User: The target is peptidyl-tRNA hydrolase, the enzyme that frees tRNA from unfinished peptides. What site does this 75-residue minibinder cover?

Target: MKQVIVMRADLNMGRGKIAAQACHGSLGSFKKADIRKIKEWEFEGEKKVVLKANSLQELFEIFELVKAADLPNYLVRDAGHTEIPSSTVTCLGIGPDDDEKIDKITQDLKLLK

Starting binder: QNKANRRKRSPALQRRIDRAADRAIAQLMKLPAGSPDFKELFRLFYEFMQAVENGDANAKVRRLRRRLEAKMRRL

The predicted pose of the binder on its target:
């Protein structure tokens, strides 16, 4: 069991913003997940992997595939609440769910460095 | 985007952008993946968000917002 956060690396967000947006993605996706899979994921140590997307288009291509696979997911949008009024989709939370199901969709994405 | 091309937005316009984006995401979550309605709404939302992120002219952003909202009303 794992959770994946696909982060928009092209937005050049600061480290604190990345952390907060990833938390939104993790929590939002978690709330939609199957309780049995949540319990297994929690028992295994709540594994999380942060990957990057280099564009809005790339993020949305992943979102479409995740939705078609019926995986728990959550699109995070920056509402400008913290400072900047520019609204955009910042990341996608996926899972917790089976590693193999998530890997089929995300295997070509690179880790966020 | 360079500073000379950034568009200033009123708080009212920014709130309309935010509401349209939130509504579009909610509809995309409800629609069947790969359906004609999902594909059309996804394209309109993508074009709208690109214009917002690029700092395109307010007239273009409003036009794309209205097209997005018109599609959502037909769902």

Reply: The site spans a target helix bearing Leu56, Phe60, Phe63 and Lys67, a strand from Asn73 to Arg77, and a loop around Ser87. The binder's first helix sets acidic residues against target Arg77, while its second lays mostly nonpolar side chains along the target helix. However plausible they seem, the structures and binding effects described here are predictions, not measurements.

Each step is compared with the reference, meaning the best design so far.

User: What happens on changing binder tyrosine 46 to phenylalanine?

Reply: The calculation favors this edit, and it enters the reference. Either ring, on the second helix, rests against target Leu56, Gln57 and Phe60, and binder Gln50 now reaches Leu56 too. Since the ring keeps the same partners without its hydroxyl, the contacts offer no clear cause for the gain.

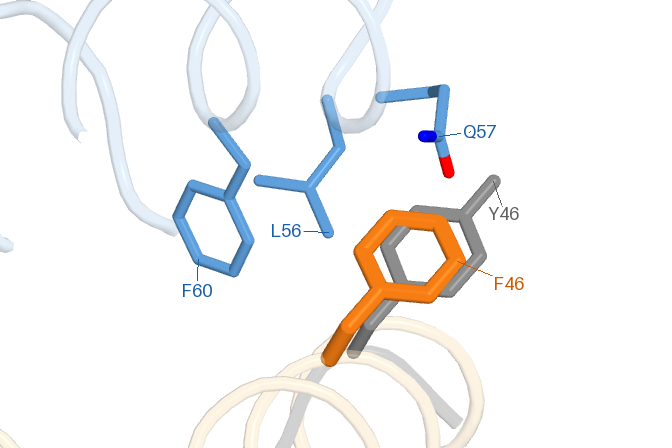
Binder tyrosine 46 to phenylalanine, with the old side chain gray, the new one orange, and target Leu56, Gln57 and Phe60 blue. Each close-up shows one of several predicted models, with close polar atoms joined by dashes; a bond that most other predictions lack is treated as absent in the text.

User: And binder methionine 29 to tyrosine?

Reply: The predicted effect is positive, so Tyr29 is carried forward. In the first helix, methionine lies against target Phe63 and makes a backbone hydrogen bond to Lys67. Tyrosine keeps both, fits against target Asn73, and adds hydrogen bonds to that residue's side chain and to the backbone of Asn73 and Leu75. Binder Gln14 loses a hydrogen bond to target Ser86. Tyrosine probably suits this spot because its ring covers nonpolar surface while its hydroxyl reaches the strand's polar groups.

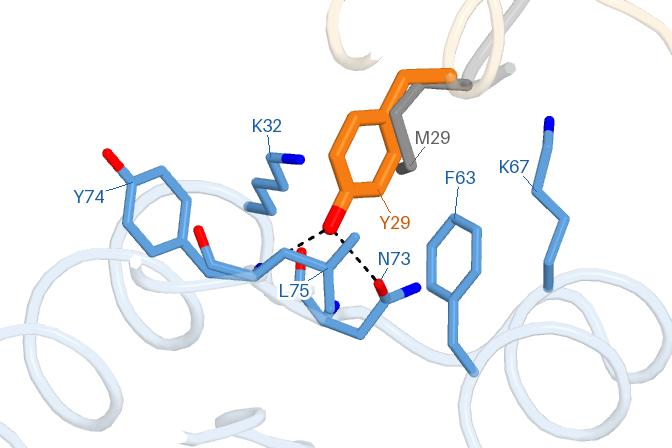
Binder methionine 29 to tyrosine, with target Phe63, Lys67, Asn73 and Leu75.

User: What about binder arginine 6 to leucine?

Reply: This step is computed to be neutral, and the reference stands. Arg6 sits in a loop and only grazes target Pro85 and Ser86. Leucine finds no lasting contact, so little seems to be lost or gained.

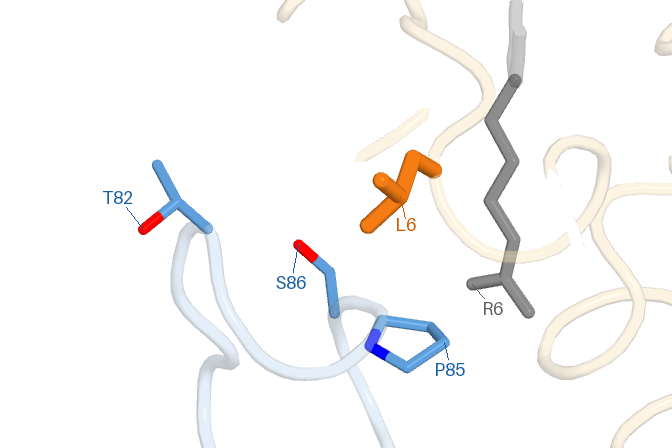
Binder arginine 6 to leucine, with target Thr82, Pro85 and Ser86.

User: How does binder phenylalanine 38 to aspartate fare?

Reply: The predicted effect is neutral, so Phe38 stays. This second-helix position trades packing against target Lys67 for a salt bridge with it. Binder Ile25 and Phe45 gain contact with target Leu75, while binder Tyr29 loses its backbone hydrogen bond to Lys67. Lysine offers both a hydrocarbon stem and a charged tip, which may explain why such different partners serve about equally.

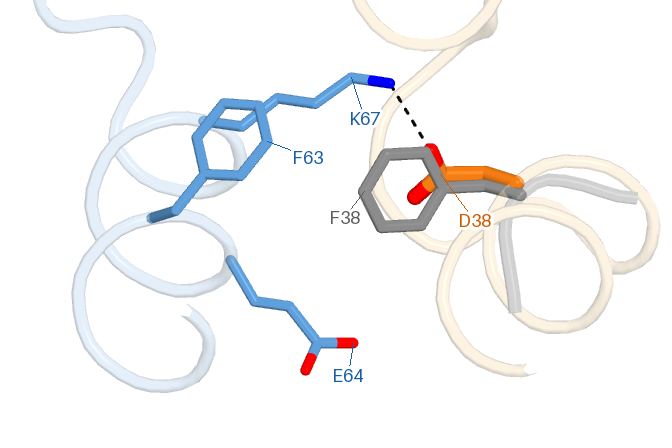
Binder phenylalanine 38 to aspartate, with target Phe63, Glu64 and Lys67.

User: And binder arginine 6 to glutamate?

Reply: The calculation has no real preference, leaving the reference as it is. The faint contact with target Pro85 and Ser86 gives way to no steady contact, suggesting that charge matters little at this loop position.

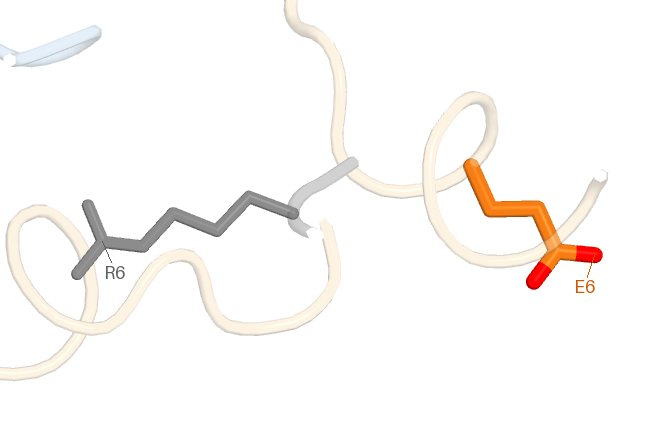
Binder arginine 6 to glutamate, with the old binder laid onto the new pose and no target residue close enough to draw.

User: What does binder aspartate 22 to tyrosine do?

Reply: It is disfavored by the calculation and is not kept. Asp22, on the first helix, forms a salt bridge with target Arg77, which tyrosine merely brushes. Binder Asp18 also loses its salt bridge and backbone hydrogen bond to Arg77, and binder Gln14 its hydrogen bond to target Ser87, although both pick up contacts with Ser86. Replacing a small acid with a bulky, uncharged ring appears to unsettle the surrounding polar network.

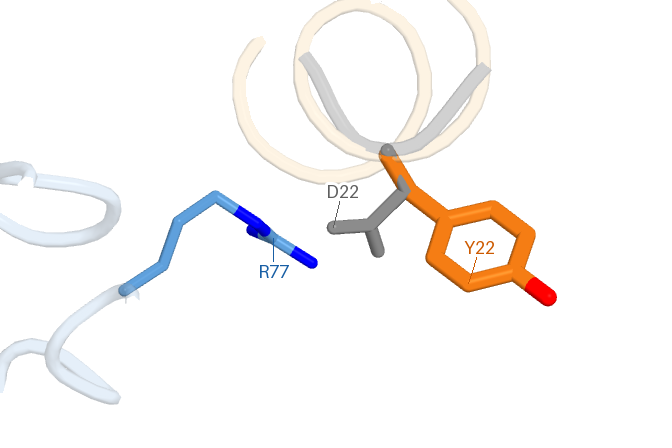
Binder aspartate 22 to tyrosine, with target Arg77.

User: How about binder phenylalanine 42 to leucine?

Reply: This edit is computed to be favorable and joins the reference. From the second helix, both side chains nestle against target Phe60, Phe63 and Glu64. Binder Phe38 gains packing against target Phe63, as does binder Asp18 against target Arg77, while binder Tyr29 loses its backbone hydrogen bond to target Lys67. The smaller leucine may preserve nonpolar contact while letting its neighbors settle closer.

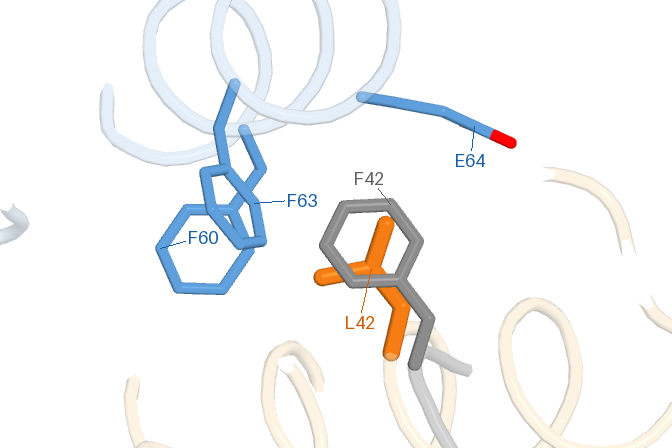
Binder phenylalanine 42 to leucine, with target Phe60, Phe63 and Glu64.

User: And binder arginine 43 to alanine?

Reply: Its predicted effect is neutral, and the reference keeps Arg43. Although this position is on the second helix, neither side chain engages the target consistently.

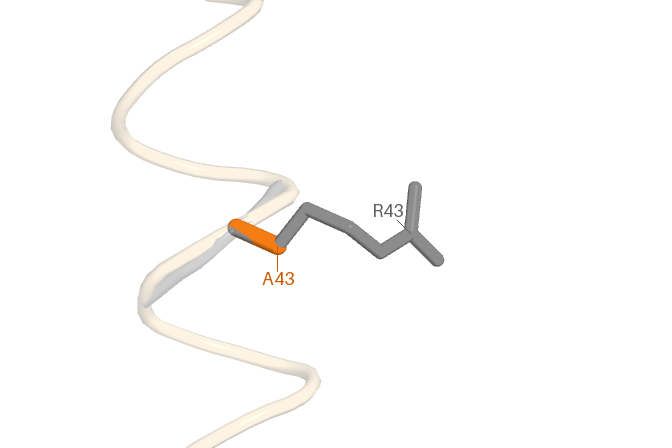
Binder arginine 43 to alanine, with no target residue near enough to show.

User: What comes of binder arginine 6 to tyrosine?

Reply: It is neither favored nor disfavored, so Arg6 remains. In the current reference, arginine skims target Ile84 and Pro85. Tyrosine does settle against Pro85, as aromatic rings often do with proline, but that contact apparently adds little.

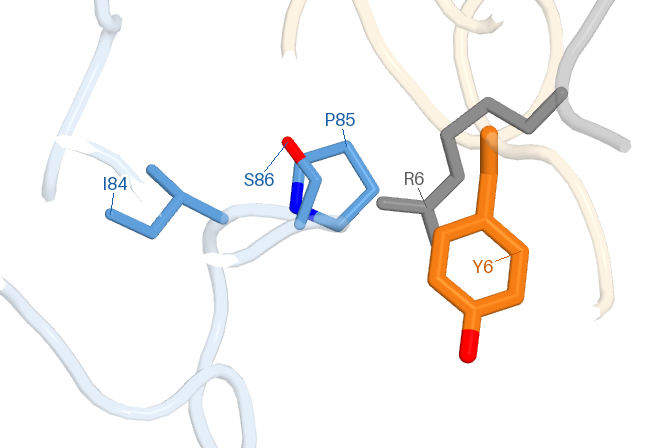
Binder arginine 6 to tyrosine, with target Ile84, Pro85 and Ser86.

User: What about binder proline 32 to glutamine?

Reply: The calculation is indifferent, and the edit is not carried forward. Pro32, in the loop between the first two helices, has only glancing contact with target Lys67, and glutamine has no stable partner on the target.

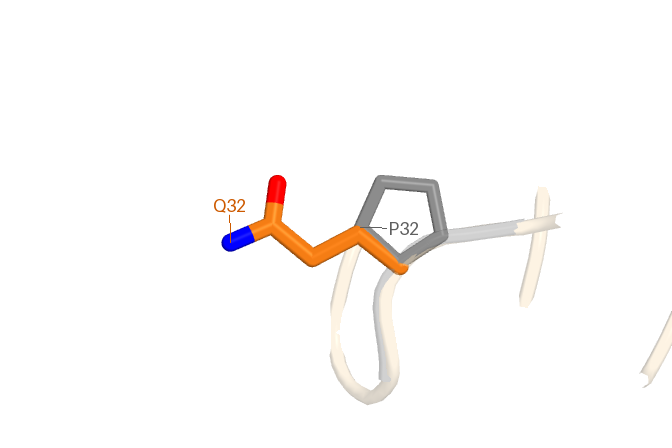
Binder proline 32 to glutamine, with no target residue close enough to draw.

User: How does binder glutamate 53 to histidine fare?

Reply: This step is computed to be neutral, so Glu53 stays. On the second helix, glutamate forms a salt bridge with target Arg8 and leans on Thr88. Histidine keeps only the Thr88 contact, while binder Tyr29 regains its backbone hydrogen bond to target Lys67. The salt bridge may contribute little, or its loss may be offset.

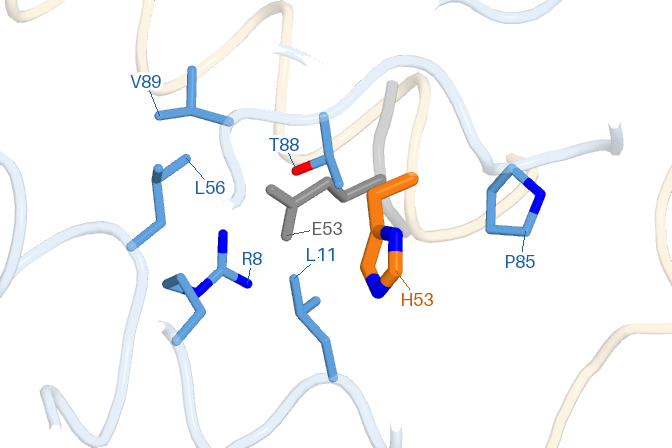
Binder glutamate 53 to histidine, with target Arg8, Leu56 and Thr88.

User: And binder tyrosine 29 to leucine?

Reply: The predicted effect is negative, and the reference retains Tyr29. Leucine still meets target Phe63 and makes a backbone hydrogen bond to Lys67, but it gives up the packing against Asn73 and the hydrogen bonds to Asn73 and Leu75. A new hydrogen bond from binder Glu53 to target Thr88 does not make up the difference. With methionine and leucine both ranking below tyrosine, nonpolar contact alone seems to leave part of this spot unused.

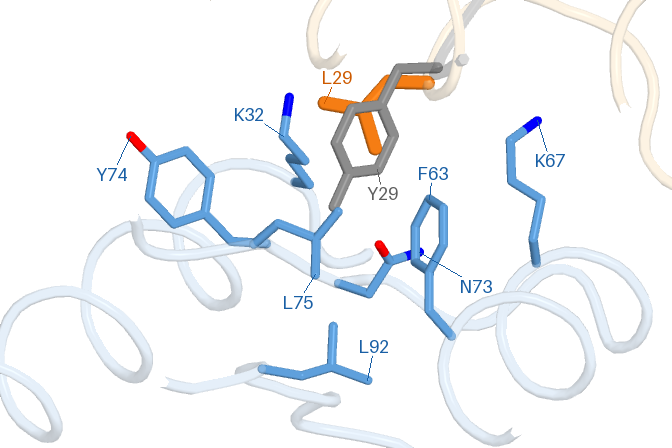
Binder tyrosine 29 to leucine, with target Phe63, Lys67, Asn73 and Leu75.

User: What happens with binder phenylalanine 46 to tyrosine?

Reply: The calculation finds this reversal neutral, so Phe46 stays. The ring still touches target Leu56, Gln57 and Phe60, while binder Gln50 loses its contact with Leu56. Phenylalanine's earlier advantage does not show in this reference, and the contacts do not explain why.

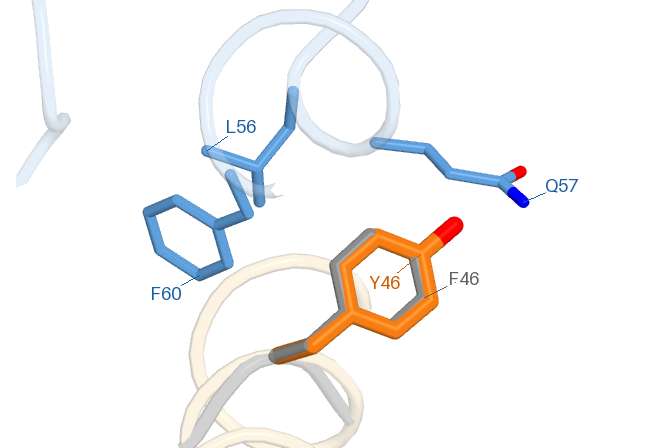
Binder phenylalanine 46 to tyrosine, with target Leu56, Gln57 and Phe60.

User: And binder glutamate 53 to glutamine?

Reply: The predicted effect is neutral, and the reference holds. Glutamine replaces the salt bridge with hydrogen bonds to target Arg8 and Thr88, and it lies against Leu56. Binder Met49 exchanges contact with target Ser87 for Val89, and binder Gln50 lets go of target Leu56. As with histidine, a negative charge here appears dispensable.

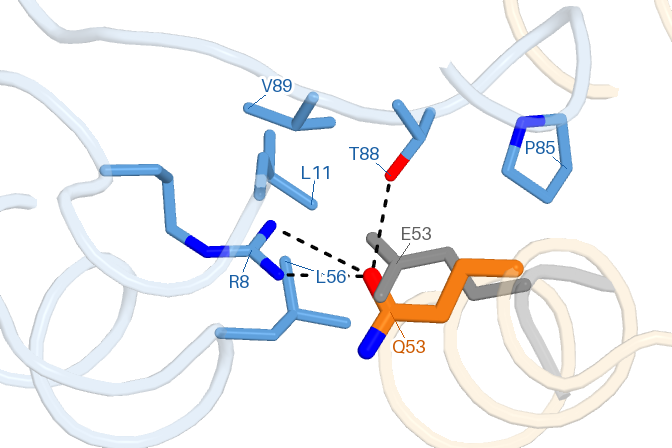
Binder glutamate 53 to glutamine, with target Arg8, Leu56, Thr88 and Val89.

User: What does binder proline 32 to arginine do?

Reply: It is computed to make little difference and is not adopted. Proline's light touch on target Lys67 disappears, and arginine forms no persistent contact. Binder Gln14 gains a hydrogen bond to target Ser86, without evident benefit.

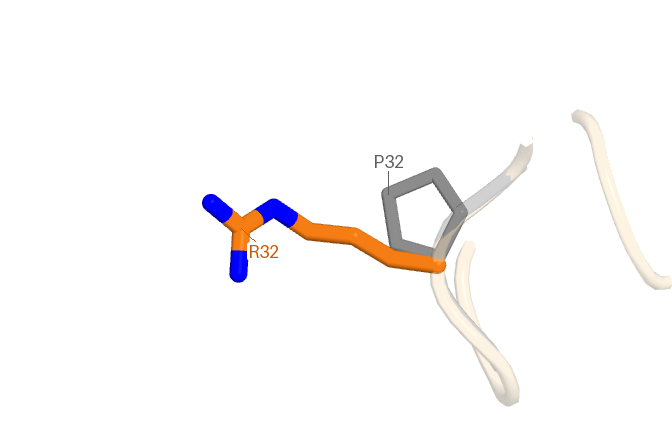
Binder proline 32 to arginine, with no target residue near enough to show.

User: How about binder leucine 31 to alanine?

Reply: The calculation favors neither, so Leu31 remains. Both loop residues hydrogen-bond to target Lys67 through the backbone, which probably explains why a shorter side chain is tolerated. Binder Tyr29 regains its own backbone bond to Lys67, while binder Asp18 loses its packing and backbone hydrogen bond with target Arg77.

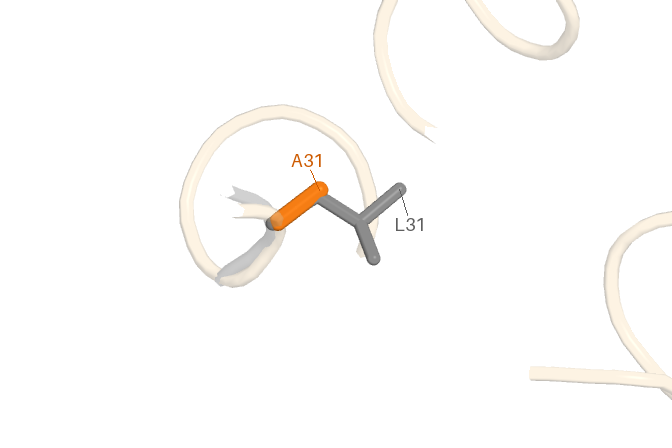
Binder leucine 31 to alanine, with no target residue close enough to draw.

User: Which design ranks best overall?

Reply: It is the one combining tyrosine 46 to phenylalanine, methionine 29 to tyrosine and phenylalanine 42 to leucine. The calculation favors it over the start by a large margin, and its interface is predicted with confidence.

Final binder: QNKANRRKRSPALQRRIDRAADRAIAQLYKLPAGSPDFKELLRLFFEFMQAVENGDANAKVRRLRRRLEAKMRRL

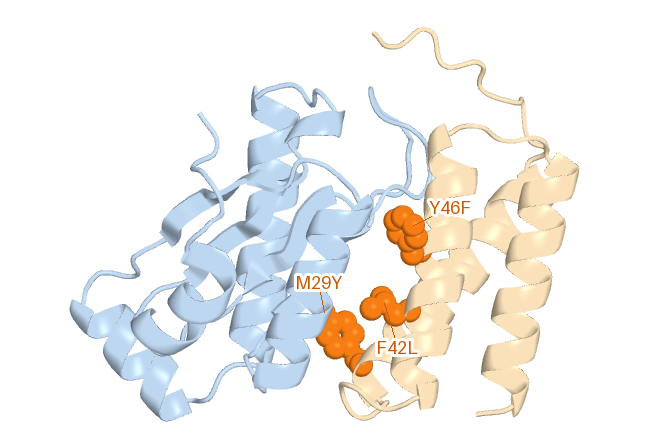
The whole final complex, with the target pale blue, the binder pale orange, and side chains that differ from the start as orange spheres.

User: What does this target want from a binder?

Reply: The predictions favor nonpolar packing along the target helix, together with polar contacts along the strand. On the helix, the patch around target Phe60 and Phe63 prefers leucine to phenylalanine at binder position 42, with binder Leu28, Phe45 and an aromatic ring at 46 completing the cover. Phenylalanine at 46 does at least as well as tyrosine. On the strand, the predictions favor tyrosine at binder position 29, which hydrogen-bonds to target Asn73 and Leu75, and aspartate at 22, which joins binder Asp18 in pairing with target Arg77.

The edits to avoid are those that leave a purely nonpolar side chain at 29 or replace the acid at 22 with a bulky ring. Binder position 38 accepts phenylalanine or aspartate beside target Lys67, and 53 accepts glutamate, glutamine or histidine. At 6, 31, 32 and 43, where the side chains have little or no hold on the target, none of the edits tried brings a predicted gain.